# Editing a nanobody against an amidohydrolase 3 domain-containing protein

A phenylalanine on a helix, flanked by aliphatic side chains from nearby strands, was the landmark of this binding site. It belonged to an amidohydrolase 3 domain-containing protein from a Gemmatimonadaceae bacterium, and the binder was a 117-residue nanobody.

Target sequence, possibly a single domain: MTADVMPVTLVLVNGRIRTGDARRPVADAMIVSGERLALVASSAEVRKFAGADARVIDMRGAKVVAMPDPDGVLRRGARASFAVFAQTDESEKFRMIDGEILVDELS

Starting nanobody: QVQLQESGGGLVQAGGSLRLSCAASGSTLSIYSVGWYRQAPGKQRELVAVIANEATYYADSVKGRFTISRDNAKNTVYLQMDSLRPEDTAVYYCNAGRNAFSEDGYWGQGTQVTVSS

Predicted starting complex, target first:
């Protein structure tokens, strides 16, 4: 059924996000839908929208950096392109470019 | 498959109210996350509000003025629009998808809202 073949929504929570958006300069969660960020907000706000079909990733306090420009903006409507670096050793645990996961050591 | 039909649009004076309906057929709307979007001439479509289970989201431009709600018995989602402004003029569309904020779900045909000064 066409209704049963929907894109997977990815929800990332418990991160450290410098958004580059003066109206909300800090966030700790994101929703990815397709190639773009659907929501950048607190983990509490984002978790309200995690349905049974959503994939939820715990970023474990890791730093989120926009890609390819680290000074890029991470807000609703921006490309879903970012990397996630562990707080403890700064190793790259996750990388996404335009919604495509290239590195996943968080799942 | 779900088919969506928006209704309730029209011409209204600034400060007035309208209630939009998104009625579904072909499937039970309660299994979907439903969003209202709007598109003004020459502008990109923008998200207005989302209802997913009991959670709601509102764009900053409409917070406090618009209320999204769901009536499962009528298989319908509503957008109550109060304190309307000329900048709310747009075609309003509903979208039903299995995940919140997904724009890849089913779309209605839209209903025109025009707010005059």
């Amino acid at each position: 059924m066409t209704a049963d073949v929907m894109p997977v929504t990815l929800v990332l929570v418990n991160g450290r996000i410098r958004t580059g958006d003066a109206r909300r300069p800090v966030a700790d969660a994101m929703i990815v839908s397709g190639e773009r960020l659907a929501l950048v907000a607190s983990s509490a706000e984002v978790r309200k929208f995690a349905g049974a079909d959503a994939r939820v990733i715990d970023m474990r306090g890791a730093k989120v950096v926009a890609m390819p420009d680290p000074d890029g903006v991470l807000r609703r409507g921006a490309r879903a392109s970012f990397a996630v670096f562990a707080q403890t050793d700064e190793s790259e645990k996750f990388r996404m470019i335009d919604g495509e996961i290239l590195v996943d050591e968080l799942s | 498959q779900v088919q969506l039909q928006e209704s309730g649009g029209g011409l209204v004076q600034a400060g007035g109210s309208l209630r939009l309906s998104c009625a579904a057929s072909g499937s039970t709307l309660s299994i979907y996350s439903v969003g209202w979007y709007r598109q003004a001439p020459g502008k990109q479509r923008e998200l207005v509000a989302v209802i997913a289970n009991e959670a709601t989201y509102y764009a900053d431009s409409v917070k406090g003025r618009f209320t999204i709600s769901r009536d499962n018995a009528k298989n319908t989602v509503y957008l109550q629009m109060d304190s309307l402004r000329p900048e709310d003029t747009a075609v309003y569309y509903c979208n039903a998808g299995r995940n919140a904020f997904s724009e890849d779900g089913y779309w209605g045909q839209g209903t025109q809202v025009t707010v005059s000064s």

All structures and effects described here were computed, and none was measured. Residues are numbered sequentially along each chain, without an antibody numbering scheme.

At the start, the binder's Ala52, Ala55 and Tyr57 in CDR2 and Ala100 and Phe101 in CDR3 gathered around that phenylalanine, target Phe49. Each candidate was made from, and compared with, the best design so far, called the reference.

## 1. F101M

F101M, in CDR3, lowered predicted affinity. The binder's Phe101 had rested against target Ile31, Ala38, Leu39 and Phe49, whereas the methionine variant could not be placed reliably. Methionine is also hydrophobic, but its flexible chain probably filled this patch less well than a flat, rigid ring.

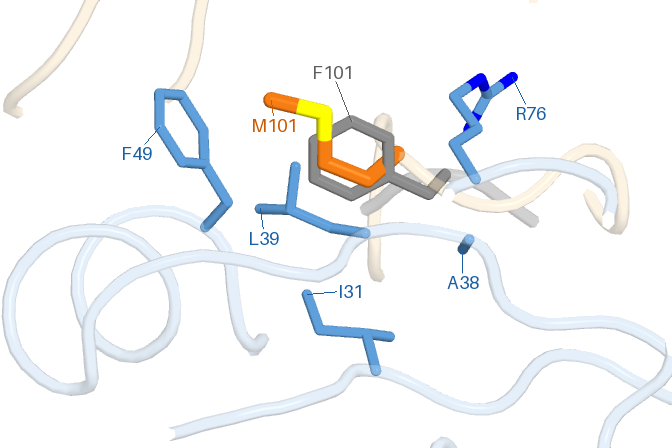
F101M beside target Ile31, Ala38, Leu39 and Phe49, with the old side chain gray, the new one orange and the target's residues blue. Only one of the repeated predictions is pictured each time, with dashes for its possible hydrogen bonds; the text follows the consensus of the predictions, so the two can differ.

## 2. N99W + F101E

The CDR3 pair N99W + F101E was predicted to be very harmful. Binder Asn99 had hydrogen-bonded to the backbone of target Pro7 and touched Thr9, and the variant had no dependable binding mode. A carboxylate would suit Phe101's hydrophobic patch poorly, though the bulky tryptophan may have contributed too.

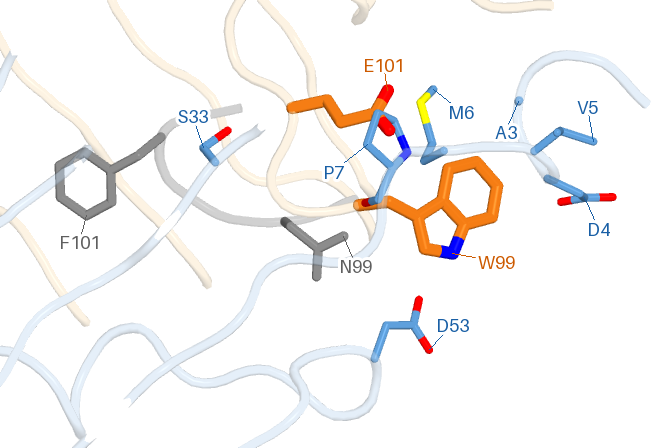
N99W + F101E laid onto the earlier pose, near target Val5, Met6 and Pro7.

## 3. V50M

With V50M in CDR2, predicted affinity was higher, and this candidate became the reference. Binder Val50 had only grazed target Phe49, and methionine made no lasting contact. Elsewhere, binder Asp60 gained packing against target Arg23, while binder Arg98 lost its packing on target Met6. These changes did not clearly explain the gain.

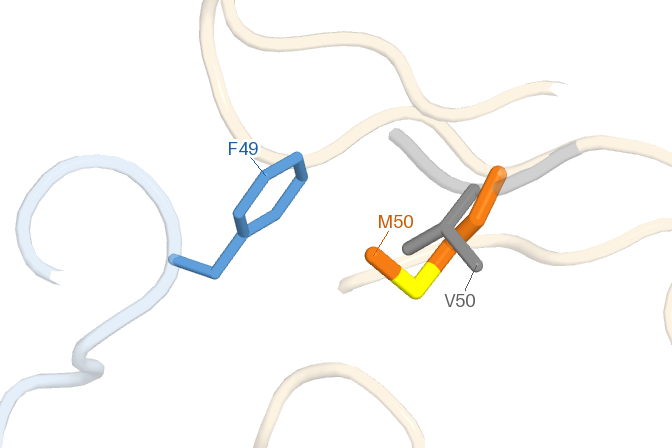
V50M beside target Phe49.

## 4. N99G + S102A

Predicted affinity fell sharply with N99G + S102A, both in CDR3. Binder Asn99 had leaned on target Thr9, and binder Ser102 had brushed target Ser33. The variant's placement was uncertain. Glycine removes a side chain and frees the backbone, which may have loosened the loop, but neither edit was tested alone.

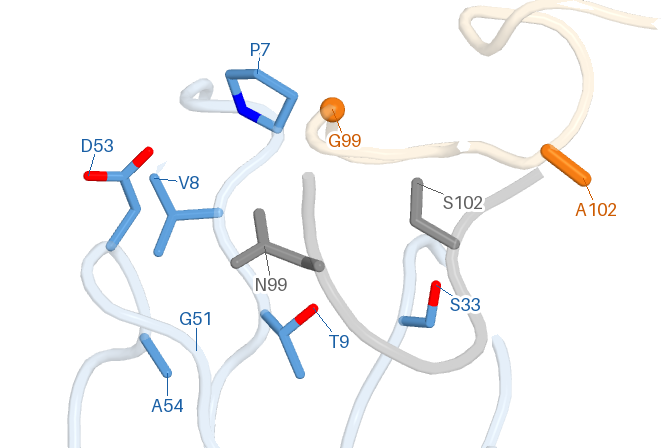
N99G + S102A laid onto the earlier pose, near target Pro7, Thr9 and Ser33.

## 5. M50V + N99H

M50V + N99H gave much higher predicted affinity and became the reference. Because M50V restored the original valine and its light touch on target Phe49, this design differed from the start only by N99H, so the gain over the start belonged to histidine.

Where binder Asn99 had touched target Thr9, His99 lay against target Met6, plausibly because an imidazole ring offers methionine a broader surface than an amide does. The whole nanobody also shifted. Its Thr56 backbone gained a hydrogen bond to target Lys48, its Tyr57 reached target Glu45, and its Asp60 switched salt-bridge partners from target Arg23 to Arg24.

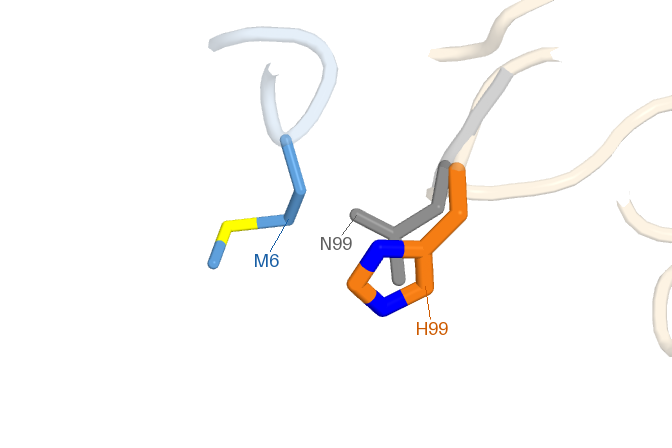
N99H beside target Met6, with the old binder laid onto the new pose.

## 6. Y32E

Y32E, in CDR1, was predicted to be strongly harmful. Binder Tyr32 had made only glancing contact with target Val5, and glutamate found no steady partner. The nanobody moved, gaining a hydrogen bond from its His99 to target Thr9 but losing the newly acquired contacts with target Lys48, Glu45 and Arg24. The tyrosine may therefore have supported the binding arrangement indirectly.

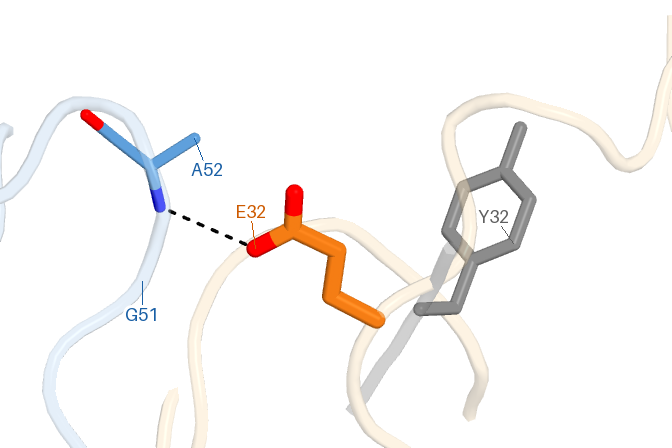
Y32E near target Gly51 and Ala52, with the old binder laid onto the new pose.

## 7. S33G + G97S

S33G + G97S, in CDR1 and CDR3 respectively, was predicted to be helpful and was carried forward as the reference. Binder position 33 skimmed target Val5 before and after, and position 97 had no stable target contact in either form. The new contact was between binder Asn53 and target Val5. Moving a glycine from one loop to another may have adjusted how the loops settled, but neither edit could be credited separately.

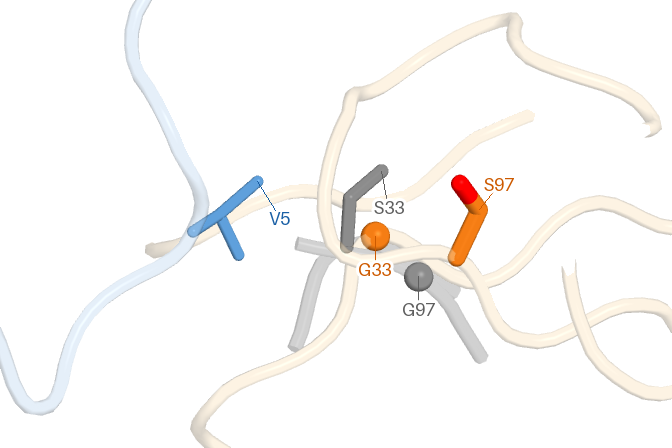
S33G + G97S with target Val5.

## 8. Y32R

Predicted affinity was far lower with Y32R. Arginine lost the binder tyrosine's faint contact with target Val5, and the nanobody shifted. Binder Ala100 gained packing on target Phe49, but binder Ile31 left target Ala3, and binder Ala52 and Asn53 left Val5. Since both charges had fared badly here, the missing tyrosine was a likelier cause than the sign of the charge.

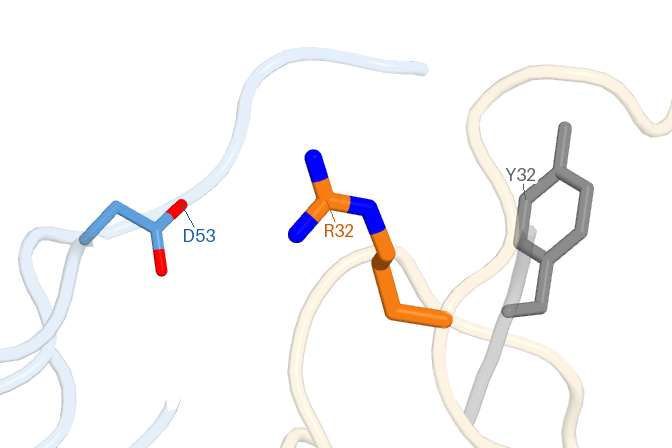
Y32R near target Asp53, with the old binder laid onto the new pose.

## 9. R98D

R98D, in CDR3, caused a large drop in predicted affinity. Binder Arg98 had held the target's N-terminal loop through hydrogen bonds to Thr2 and the Asp4 backbone, along with packing and a backbone-to-backbone bond at Met6. No trustworthy pose emerged with aspartate, whose short, negative side chain probably could replace neither arginine's reach nor its hydrogen-bond donors.

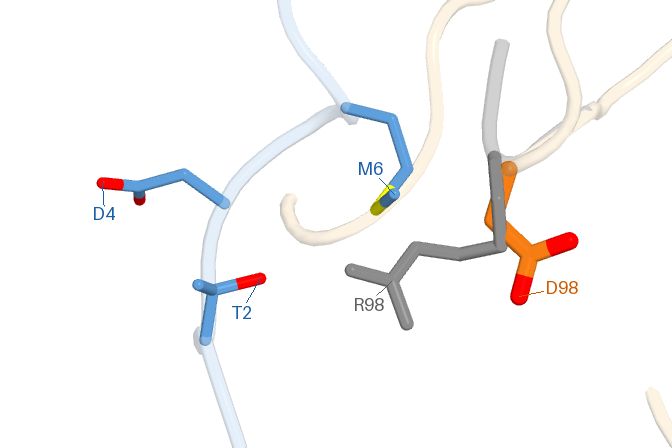
R98D laid onto the earlier pose, beside target Thr2, Asp4 and Met6.

## 10. Y32H + F101Y

Y32H + F101Y was predicted to be very harmful, although both positions stayed aromatic. In the reference, binder Tyr32 grazed target Val5, while binder Phe101 covered its hydrophobic patch and made a backbone hydrogen bond to target Arg76. The variant's pose was unresolved. Burying a hydroxyl at position 101 could be costly, but losing Tyr32 might have been enough.

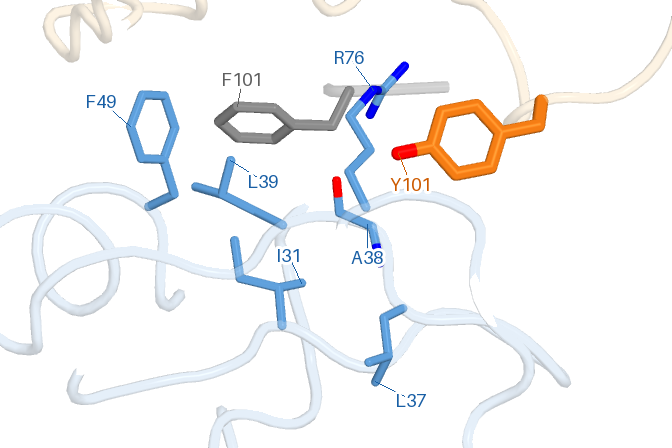
F101Y laid onto the earlier pose, among target Ile31, Ala38, Leu39 and Phe49.

## 11. I31Y + A52V

I31Y + A52V, in CDR1 and CDR2, left predicted affinity about the same, and the reference was kept. Binder Ile31 had touched target Ala3, whereas Tyr31 lay against target Thr2 and formed a backbone-to-backbone hydrogen bond with Val5. Binder Val52 kept alanine's contacts with target Val5 and Phe49, but binder Asn53 lost Val5. Gains and losses may have cancelled out.

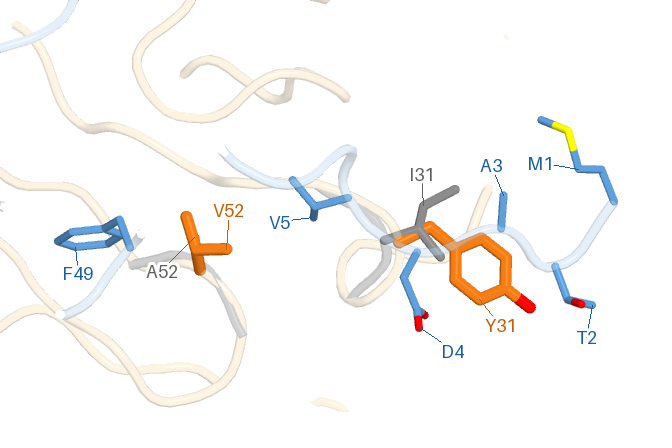
I31Y + A52V with target Thr2, Ala3, Val5 and Phe49.

## 12. I31R + Y57N

The pair I31R + Y57N greatly lowered predicted affinity. Binder Ile31 had contacted target Ala3, and binder Tyr57 had spanned target Leu39, Glu45 and Phe49. The variant could not be positioned with confidence. A small, polar asparagine would cover little of that surface, although the new charge in CDR1 could have shared the blame.

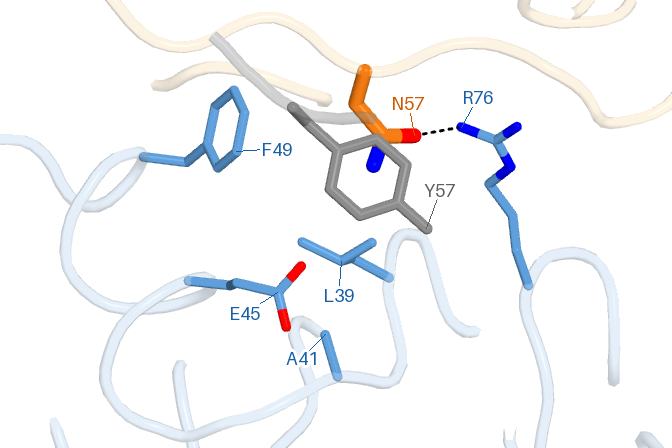
Y57N near target Leu39, Glu45 and Phe49.

## 13. I31Y

On its own, I31Y was predicted to be harmless but no improvement, so it was not kept. The binder exchanged isoleucine's packing on target Ala3 for light contacts with Ala3, Asp4 and Val5. The similar outcome of candidate 11 suggested that A52V had also had little effect there.

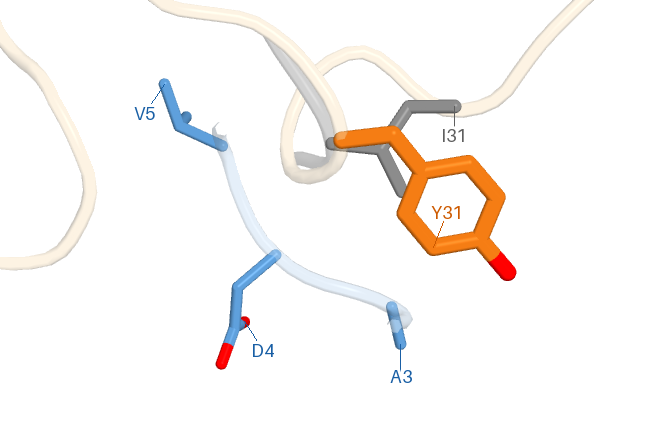
I31Y beside target Ala3, Asp4 and Val5.

## 14. A55F + R98V

Predicted affinity was much lower for A55F + R98V, and no reliable complex was obtained. Binder Ala55 had sat against target Lys48 and Phe49, where a phenyl ring might not fit. Valine, meanwhile, could not reproduce the side-chain hydrogen bonds that binder Arg98 offered the target's N-terminal loop. Either change could have explained the loss.

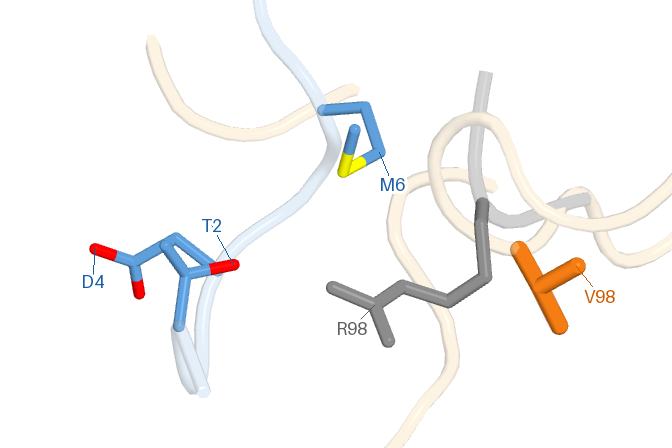
R98V laid onto the earlier pose, beside target Thr2, Asp4 and Met6.

## 15. A52I + A55G

The CDR2 edits A52I + A55G were together predicted to be highly harmful. Binder Ile52 kept alanine's contact with target Phe49 but lost Val5, and binder Gly55 retained only a trace of the packing on target Lys48 and Phe49. Binder Asn53 also left target Val5, and framework Leu47 left target Arg76. Adding bulk at one position while removing a methyl group at the other probably spoiled a close fit.

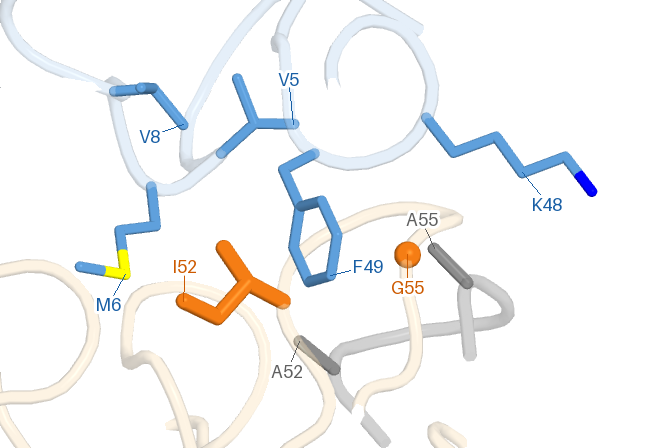
A52I + A55G with target Val5, Lys48 and Phe49.

## 16. A52F + F101M

With A52F + F101M, predicted affinity dropped steeply. Binder Phe52 touched target Phe49 and Gly51 but no longer Val5. Binder Met101 kept most of phenylalanine's partners but lost target Ile31, consistent with poorer filling of the patch.

The nanobody shifted, and its His99 gained hydrogen bonds to target Thr9 and the Pro7 backbone, while its Ala100 met target Phe49. These evidently did not offset the losses, which included binder Thr56's bond to target Lys48 and binder Ile31's contact with target Ala3.

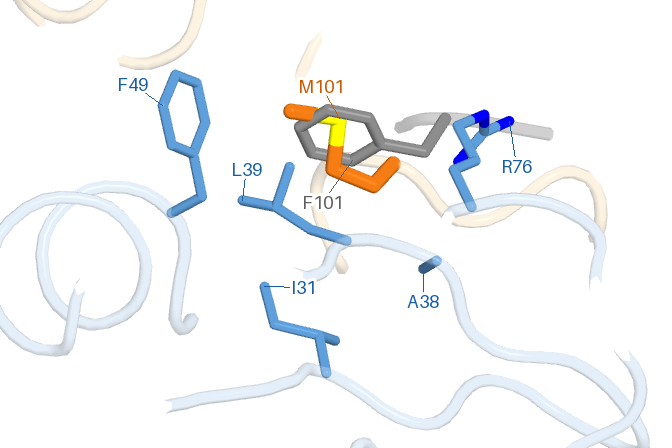
F101M among target Ile31, Ala38, Leu39, Phe49 and Arg76.

## 17. Y32G

Y32G left predicted affinity far lower. Glycine grazed target Met6 instead of Val5, and binder Ile31, Ala52 and Asn53 lost their contacts with target Ala3 or Val5. Removing the side chain thus resembled replacing it with arginine, supporting the inference that Tyr32 helped organize the surrounding loops.

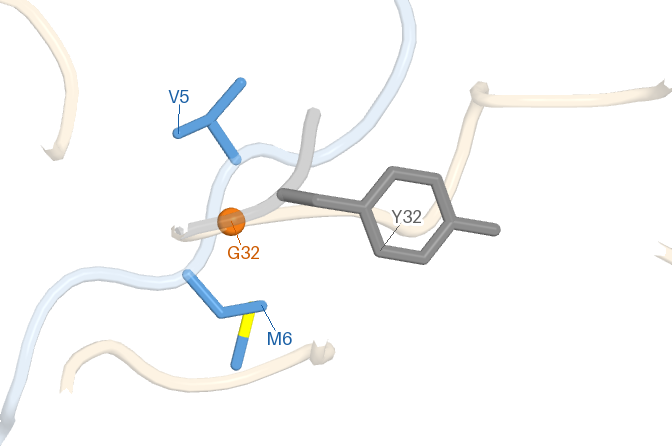
Y32G near target Val5 and Met6, with the old binder laid onto the new pose.

## 18. Y32K + T56S

Y32K + T56S was predicted to be severely harmful. Binder Tyr32 had skimmed target Val5, and the binder's Thr56 backbone had bonded to target Lys48, but the variant had no convincing pose. Serine could in principle keep a backbone bond, so losing Tyr32 was the likelier cause, though T56S was never tested alone.

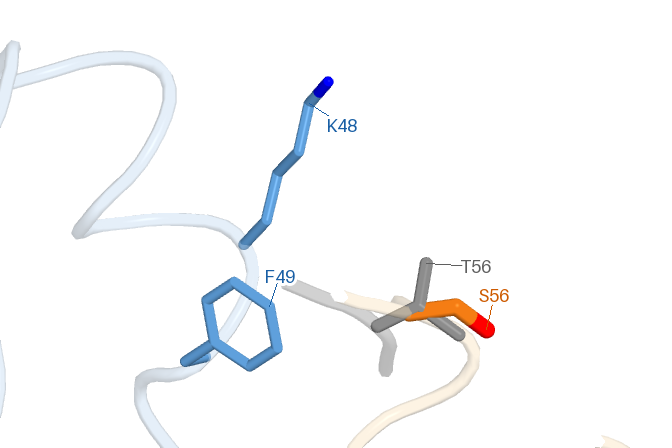
T56S near target Lys48 and Phe49.

## The final design and what the target favors

Candidate 7 was the best overall. It carried S33G + G97S + N99H relative to the start, with much higher predicted affinity and a confidently modelled interface.

Final nanobody: QVQLQESGGGLVQAGGSLRLSCAASGSTLSIYGVGWYRQAPGKQRELVAVIANEATYYADSVKGRFTISRDNAKNTVYLQMDSLRPEDTAVYYCNASRHAFSEDGYWGQGTQVTVSS

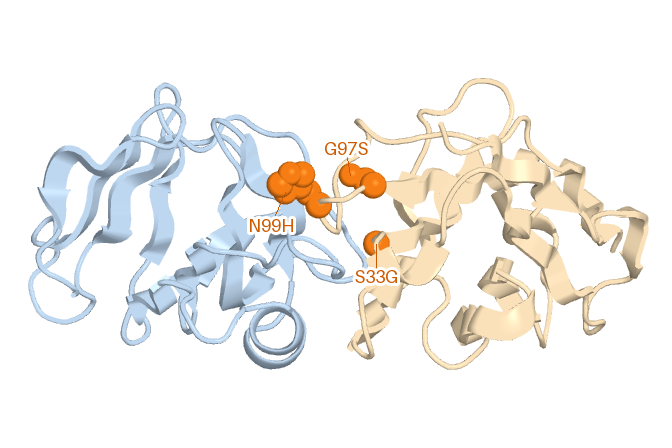
The final complex, with the target pale blue, the binder pale orange and side chains that differ from the start as orange spheres.

The predictions favored phenylalanine at binder position 101, covering target Ile31, Ala38, Leu39 and Phe49. Around Phe49, the best design kept the broad ring of its Tyr57 and alanines at 52 and 55, with valine apparently tolerated at 52. That CDR2 evidence came only from paired edits.

Along the target's N-terminal loop, the predictions favored a long hydrogen-bond donor, arginine, at binder position 98 and histidine at 99, both against target Met6. They also favored binder Gly33 and Ser97 as a pair, while position 31 accepted isoleucine or tyrosine. At the edges of the final model, binder Asp60, Lys63 and Glu103 formed salt bridges with target Arg24, Glu45 and Arg76 respectively, though none was tested by an edit.

The changes to avoid, according to the predictions, were replacing the binder's Phe101 or Arg98, probably adding large side chains at 52 or 55, and removing Tyr32. Every candidate lacking that tyrosine had far lower predicted affinity, even though it made almost no contact with the target.